Biochemist: The target is UPF0235 protein EA379_00945, from Planctomycetota.

Target sequence: MTTIIEPQPDGAILLRVKAVPGARRDAIAGPLGDRLKVRVSAPPEGGRANAAICAMVAAALGVRQRDVEVVSGRSAPEKSLRVRGAPADAAARLGV

Starting minibinder: SKSAIRKRIRRLIRAIARITRKLRRSKNKRTRRYLVRSLTFSLIFLRVISRKNRGALSRRLKRRVRRVETEAIKAIRRARRQNQ

Backbone model:
Amino acid sequence: MTTIIEPQPDGAILLRVKAVPGARRDAIAGPLGDRLKVRVSAPPEGGRANAAICAMVAAALGVRQRDVEVVSGRSAPEKSLRVRGAPADAAARLGV
Amino acid sequence: SKSAIRKRIRRLIRAIARITRKLRRSKNKRTRRYLVRSLTFSLIFLRVISRKNRGALSRRLKRRVRRVETEAIKAIRRARRQNQ
């Protein structure tokens, strides 16, 4: 069982991602080891990438962007996100 | 908040029931596998929240959690036999 997505006791999920630079379009690209690969046009170390990743995840899960926050790795390509209000089928929606 | 947690649990119960019904009606192996994965994650989700917040759950809500888990597990077992 992968740890890409982990339910939390307070009802949120933690989602482990790997931001990969150089994409023409931002996209969720599926599992890569213990992380969800996300392609971003912005540099992975910067705030624009963080905002784009949160927006992509929020859209995929049907939650508001403010419900997705980077809780670690804000300046690194390996990031952890906390998602509030994620649907029961969150893993399936993300392809994990 | 206890109220927010109960609301979250009720949403999960309804979603799990919906996925269980879809799994029971599924006609092909690929759809059954997809729904089994989705339902399995949803059950883990419900278990984590409900166990850590047991004190916030009424006796009626605890009963609903057990009922929906039982029906989902039954549907998963049936689907896995159908896929073999």

Structural biologist: Every structure and effect we discuss is a computed prediction, not a measurement.

Biochemist: The first mutant has glycine in place of Ser42, which hydrogen-bonds from the binder's second helix to the backbone of target Ala88. How does it compare with the starting design?

Structural biologist: It probably outperforms it by far, and becomes the template. Gly42 only grazes Ala88. Removing the side chain may let the helix sit closer to that target loop, outweighing the lost bond.

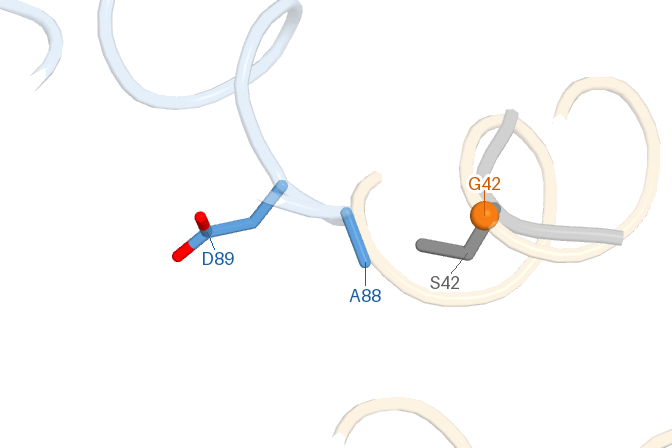
Glycine (orange) in place of Ser42 (gray), with target Ala88 and Asp89 (blue). Each close-up shows one of several predicted models, with close polar atoms joined by dashes; the text goes by what most predictions agree on, which may be fewer bonds.

Biochemist: Arg37, on the same helix, hydrogen-bonds to the backbone of target Val96. Is the target bound less tightly with lysine in its place?

Structural biologist: No, about equally tightly in the prediction, so the template stays. Lysine keeps the charge but hardly reaches Val96, suggesting that this hydrogen bond adds little.

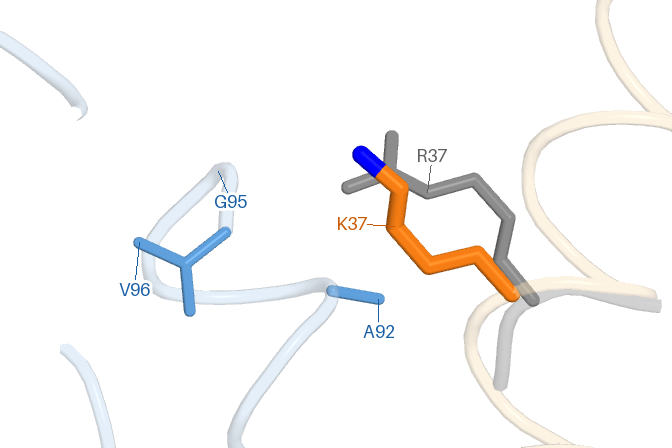
Lysine in place of Arg37, with target Ala92, Gly95 and Val96.

Biochemist: Suppose we put arginine in place of Leu12, which packs against target Ala88 from the first helix. What happens to binding?

Structural biologist: It would probably weaken sharply, and we keep the template. No reliable bound arrangement emerges. A long, charged side chain presumably suits alanine's small nonpolar surface poorly.

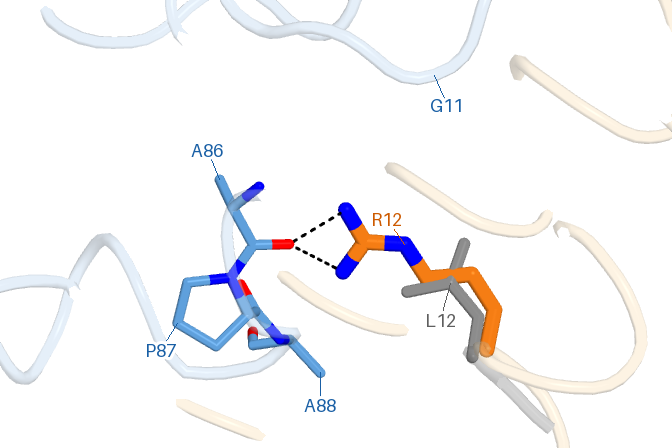
Arginine in place of Leu12, with target Gly11 and Ala86 to Ala88.

Biochemist: Next come tryptophan in place of Tyr34, which rests on target Ala92, and tyrosine in place of Phe41, which contacts target Ile5, Pro7 and Ala91. Which direction does binding move?

Structural biologist: Steeply downward, by prediction, so neither is kept. The complex is too uncertain to interpret. The larger ring might crowd its site, or the new hydroxyl might be buried without a partner, but we can't separate the two.

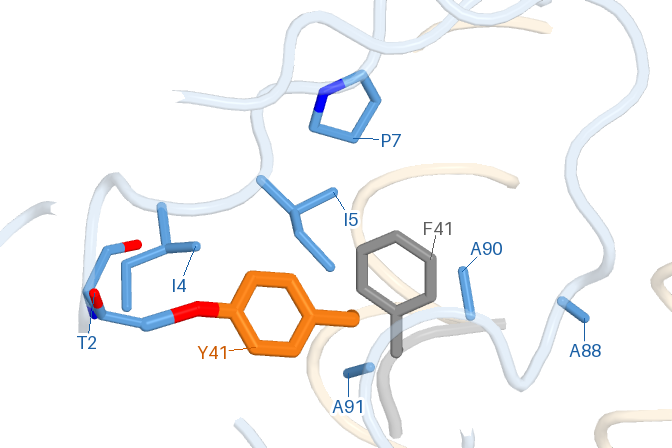
Tyrosine in place of Phe41, with target residues including Ile5, Pro7 and Ala91.

Biochemist: Phe45, on the second helix, packs against target Pro7, Gly11 and Ile13. Would tyrosine in its place hurt binding?

Structural biologist: No, it should help, and this becomes the template. Tyr45 keeps those contacts, adds target Ala86, and hydrogen-bonds to the backbones of Gly11 and Ala86. Binder Phe41 gains target Ala90, while binder Arg8 loses its bond to Gly11. The hydroxyl likely pays off because backbone partners lie just beyond the ring.

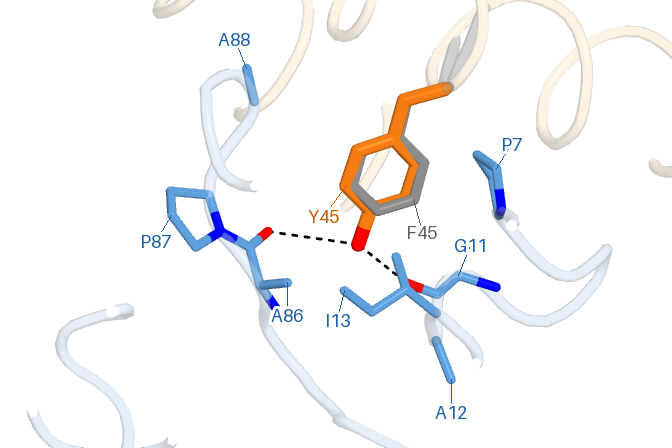
Tyrosine in place of Phe45, with target residues including Pro7, Gly11, Ile13 and Ala86.

Biochemist: Now evaluate leucine in place of Arg37, which currently just brushes target Gly95 and Val96, together with isoleucine in place of Lys52, which lies against target Pro9.

Structural biologist: The pair probably underperforms the template by far and is dropped. There is no dependable model of the complex. Both mutations replace a flexible, charged side chain with a greasy one, and either could be responsible.

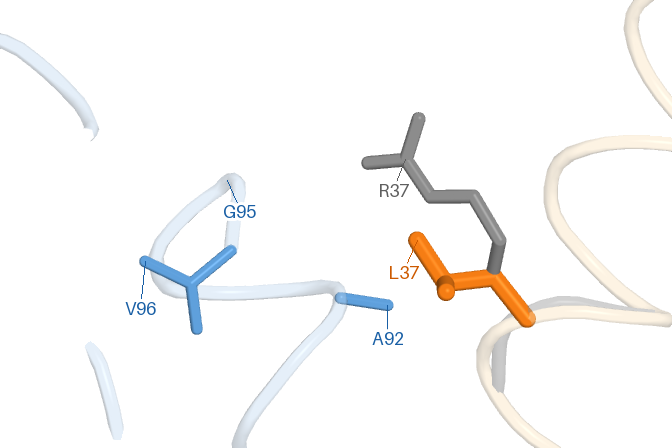
Leucine in place of Arg37, laid onto the template's pose, with target Ala92, Gly95 and Val96.

Biochemist: Is the target held less tightly with valine in place of Ile49, a second-helix residue that touches target Gly11?

Structural biologist: No, more tightly in the prediction, making this the template. Val49 still touches Gly11, binder Arg8 regains its bond there, and Tyr45 reaches target Ala88. Binder Ser38 and Phe41 lose contact with target Asp89 and Ala90, respectively. The smaller side chain may let its neighbors settle around the Gly11 loop.

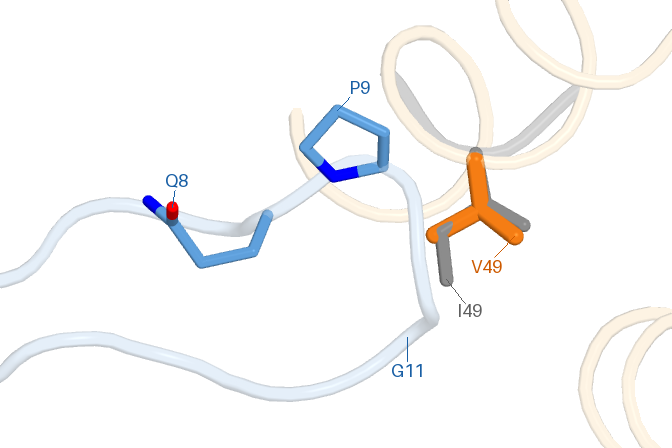
Valine in place of Ile49, with target Gln8, Pro9 and Gly11.

Biochemist: Suppose we combine valine in place of Leu12, against target Ala88, with aspartate in place of Asn53, which hydrogen-bonds to the backbone of target Pro9. What happens?

Structural biologist: Binding would probably weaken greatly, so the template stands. No convincing complex is predicted. Valine may fall short of Ala88, and aspartate cannot donate a hydrogen bond to a backbone carbonyl as asparagine can. Either might explain it.

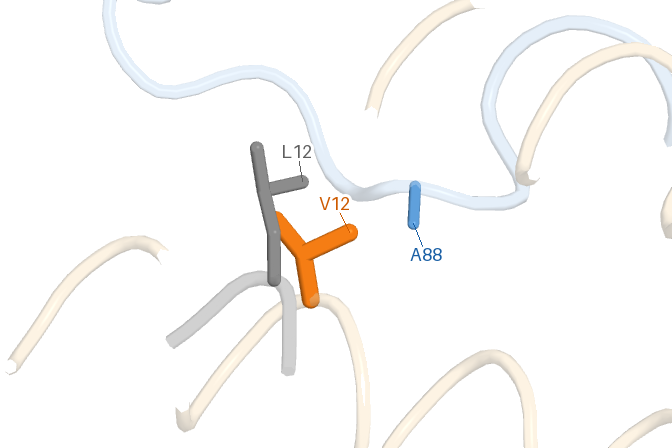
Valine in place of Leu12, with target Ala88.

Biochemist: Tyr45 now contacts target Pro7, Gly11, Ile13, Ala86 and Ala88, with hydrogen bonds to Gly11 and Ala86. Which way does binding go with tryptophan in its place?

Structural biologist: Far downward in the prediction, and tyrosine stays. Tryptophan keeps the packing and even adds target Pro87, but its bond to Ala86 is missing, as is binder Arg8's bond to Gly11. The bulkier ring probably disturbs the fit between the two target loops.

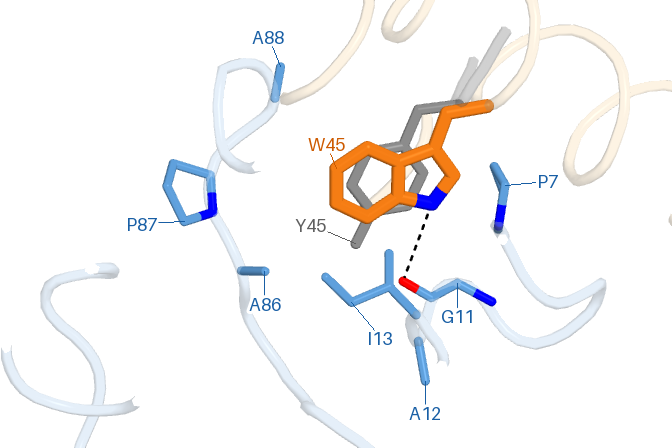
Tryptophan in place of Tyr45, with target residues including Gly11, Ala86 and Pro87.

Biochemist: Would it hurt to put tyrosine in place of Leu12, beside target Ala88, and leucine in place of Tyr45, which bridges target Gly11 and Ala86?

Structural biologist: Yes, it's predicted to hurt badly, and neither is kept. The binder's placement becomes uncertain. Leucine lacks the ring and hydroxyl at 45, while tyrosine may be too bulky at 12, though their effects can't be untangled.

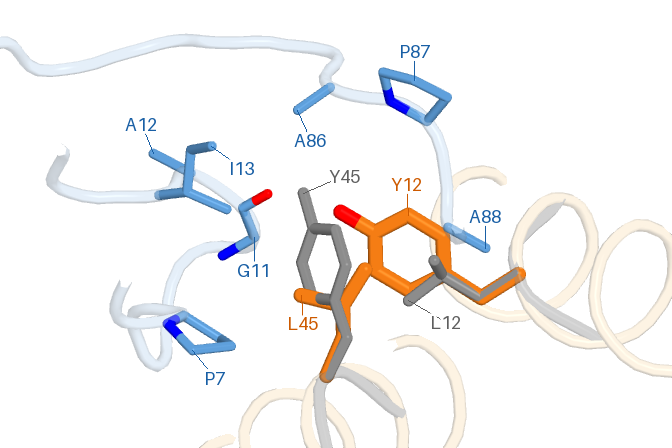
Leucine in place of Tyr45 and tyrosine in place of Leu12, laid onto the template's pose, with target residues including Gly11, Ala86 and Ala88.

Biochemist: Arg8, on the first helix, touches target Gly85 and, like Tyr45, hydrogen-bonds to the Gly11 and Ala86 backbones. Evaluate methionine in place of Arg8 with glutamate in place of Tyr45.

Structural biologist: That probably falls far below the template, which we retain. No trustworthy pose appears. Together the mutations remove both side chains' hydrogen-bond donors and bring a charge to a largely nonpolar patch, plausibly undoing the center of the interface.

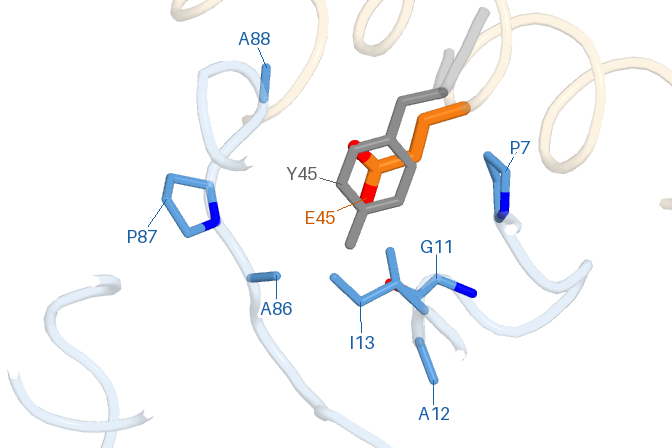
Glutamate in place of Tyr45, with target residues including Pro7, Gly11, Ile13 and Ala86.

Biochemist: Ala15, on the first helix, grazes target Ala88, and Ser38, on the second, grazes Ala88, Asp89 and Ala92. Is binding looser with glutamate in place of Ala15 and alanine in place of Ser38?

Structural biologist: No, it's predicted to be tighter, and both enter the template. Glu15 packs on target Pro87 and hydrogen-bonds to the Ala88 backbone, while Ala38 packs on Asp89. Binder Tyr45 gives up its Ala86 bond and Ala88 contact. Glutamate may accept a bond from an exposed backbone amide, and alanine favors helices, but neither can be credited alone.

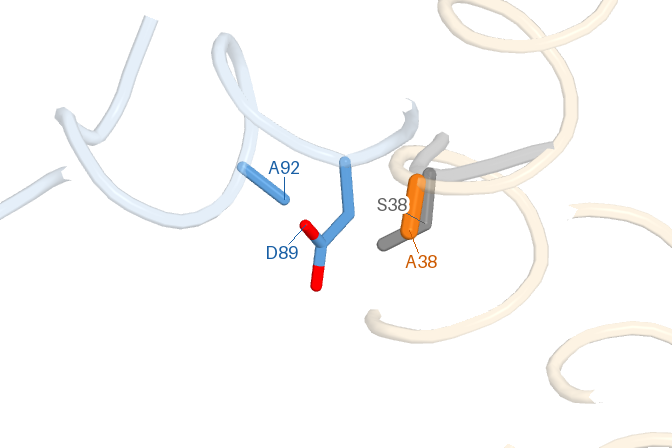
Alanine in place of Ser38, with target Asp89 and Ala92.

Biochemist: Suppose we put lysine in place of Arg30, a second-helix residue with no consistent target contact. What follows?

Structural biologist: Probably little change at all, and the template stays. Lysine makes no lasting contact either, and it preserves the charge.

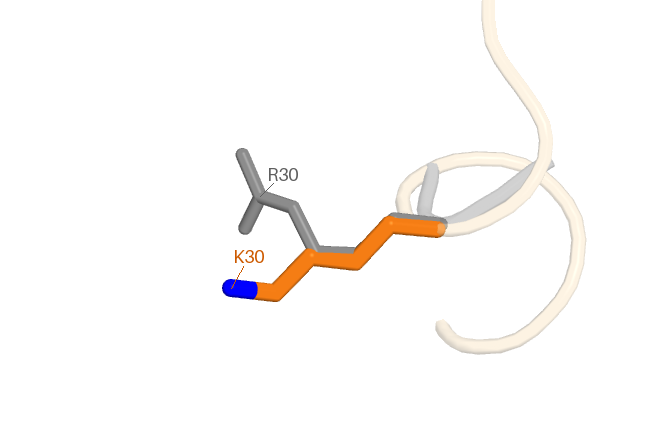
Lysine in place of Arg30, with no target residue close enough to draw.

Biochemist: Val48, on the second helix, packs against target Pro7 and Gln8. Where does binding move with isoleucine in its place?

Structural biologist: Nowhere; it's predicted to stay about flat, so valine remains. Isoleucine keeps Pro7 and loses Gln8. Either branched, nonpolar side chain seems adequate against the proline ring.

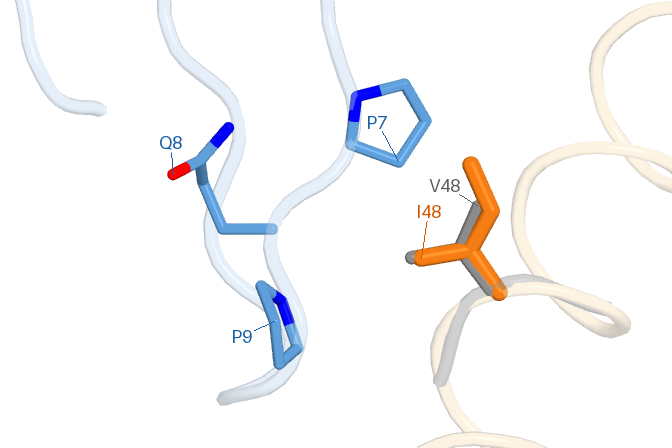
Isoleucine in place of Val48, with target Pro7, Gln8 and Pro9.

Biochemist: Would glutamate in place of both Arg8 and Ile16 hurt? Arg8 bonds to target Gly11 and Ala86, while Ile16, also on the first helix, only skims Ala88.

Structural biologist: Yes, it's predicted to hurt, and the template stands. Glu8 merely brushes target Asp10, Gly11 and Gly85, and Glu16 still skims Ala88. Binder Glu15 loses Pro87, though binder Arg11 reaches Gly85 and, along with Tyr45, bonds to Ala86. Glutamate can't replace arginine as a donor and may repel Asp10, but position 16 could contribute too.

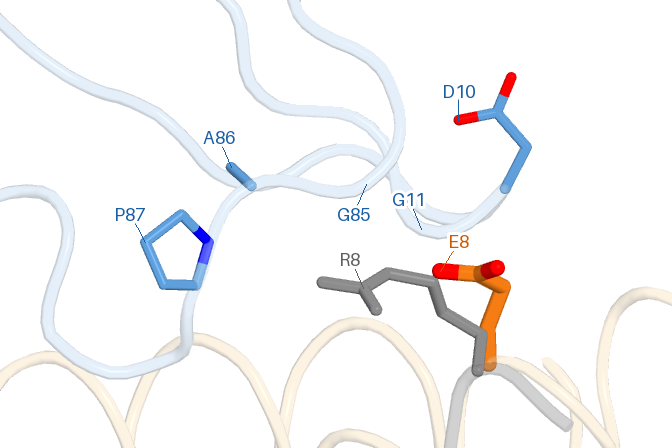
Glutamate in place of Arg8, with target residues including Asp10, Gly11, Gly85 and Ala86.

Biochemist: How does phenylalanine in place of Leu12, against target Ala88, compare with the template?

Structural biologist: It probably underperforms, so leucine stays. Phe12 still packs on Ala88, now joined by binder Glu15, Ile16 and Ile19. However, the backbone hydrogen bond that binder Gly42 makes with Ala88 in the template disappears, and Glu15 and Tyr45 lose their packing on Pro87 and Ala86, respectively. The ring may push the target loop away from the second helix.

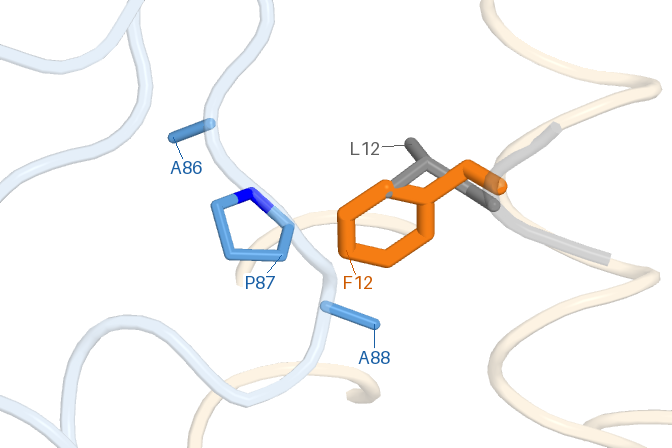
Phenylalanine in place of Leu12, with target Ala86, Pro87 and Ala88.

Biochemist: Is the target bound less tightly with phenylalanine in place of Tyr34, which rests on target Ala92?

Structural biologist: No, about equally tightly by prediction, leaving the template unchanged. Phenylalanine rests on Ala92 too, so the hydroxyl seems dispensable here.

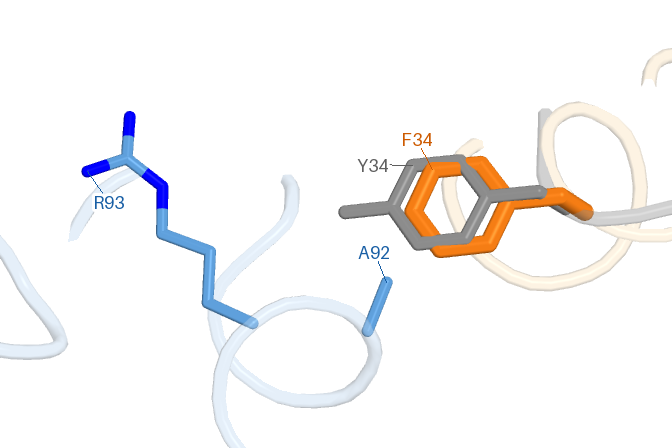
Phenylalanine in place of Tyr34, with target Ala92 and Arg93.

Biochemist: Which design comes out best overall?

Structural biologist: The template carrying Glu15, Ala38, Gly42, Tyr45 and Val49. It is predicted to bind far better than the start, with a confidently modelled interface.

Final sequence: SKSAIRKRIRRLIREIARITRKLRRSKNKRTRRYLVRALTFGLIYLRVVSRKNRGALSRRLKRRVRRVETEAIKAIRRARRQNQ

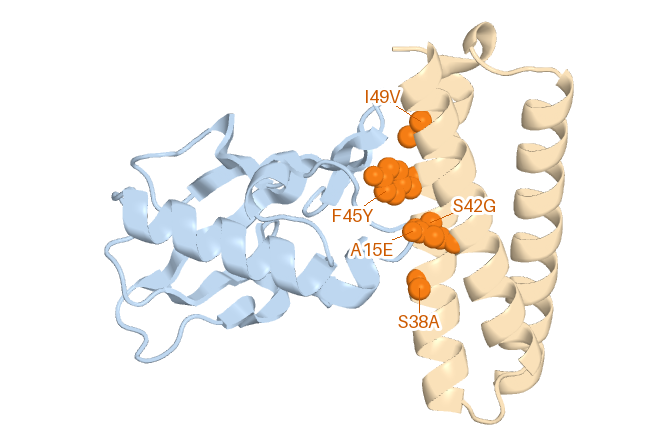
The final complex, with the target pale blue, the binder pale orange and the side chains that differ from the start as orange spheres.

Biochemist: What does this target want from a binder?

Structural biologist: The predictions favor a close fit to its loops around Gly11 and Ala88, with hydrogen bonds to their backbone. On the binder, that means tyrosine at 45, glycine at 42, valine at 49 and leucine at 12. Arg8 supplies donors, and Glu15 with Ala38 is favored as a pair. Phe41 and a branched residue at 48 cover target Pro7, while tyrosine or phenylalanine at 34 covers Ala92. Lysine serves about as well as arginine at 30 and 37. Lys52 and Asn53 meet target Pro9 and seem worth keeping, although, like Arg8 and Phe41, they changed only in double mutants.

The predictions argue against arginine or phenylalanine at 12 and tryptophan at 45. On this surface, a larger side chain can add contacts and still lower predicted binding, apparently by disrupting those backbone hydrogen bonds.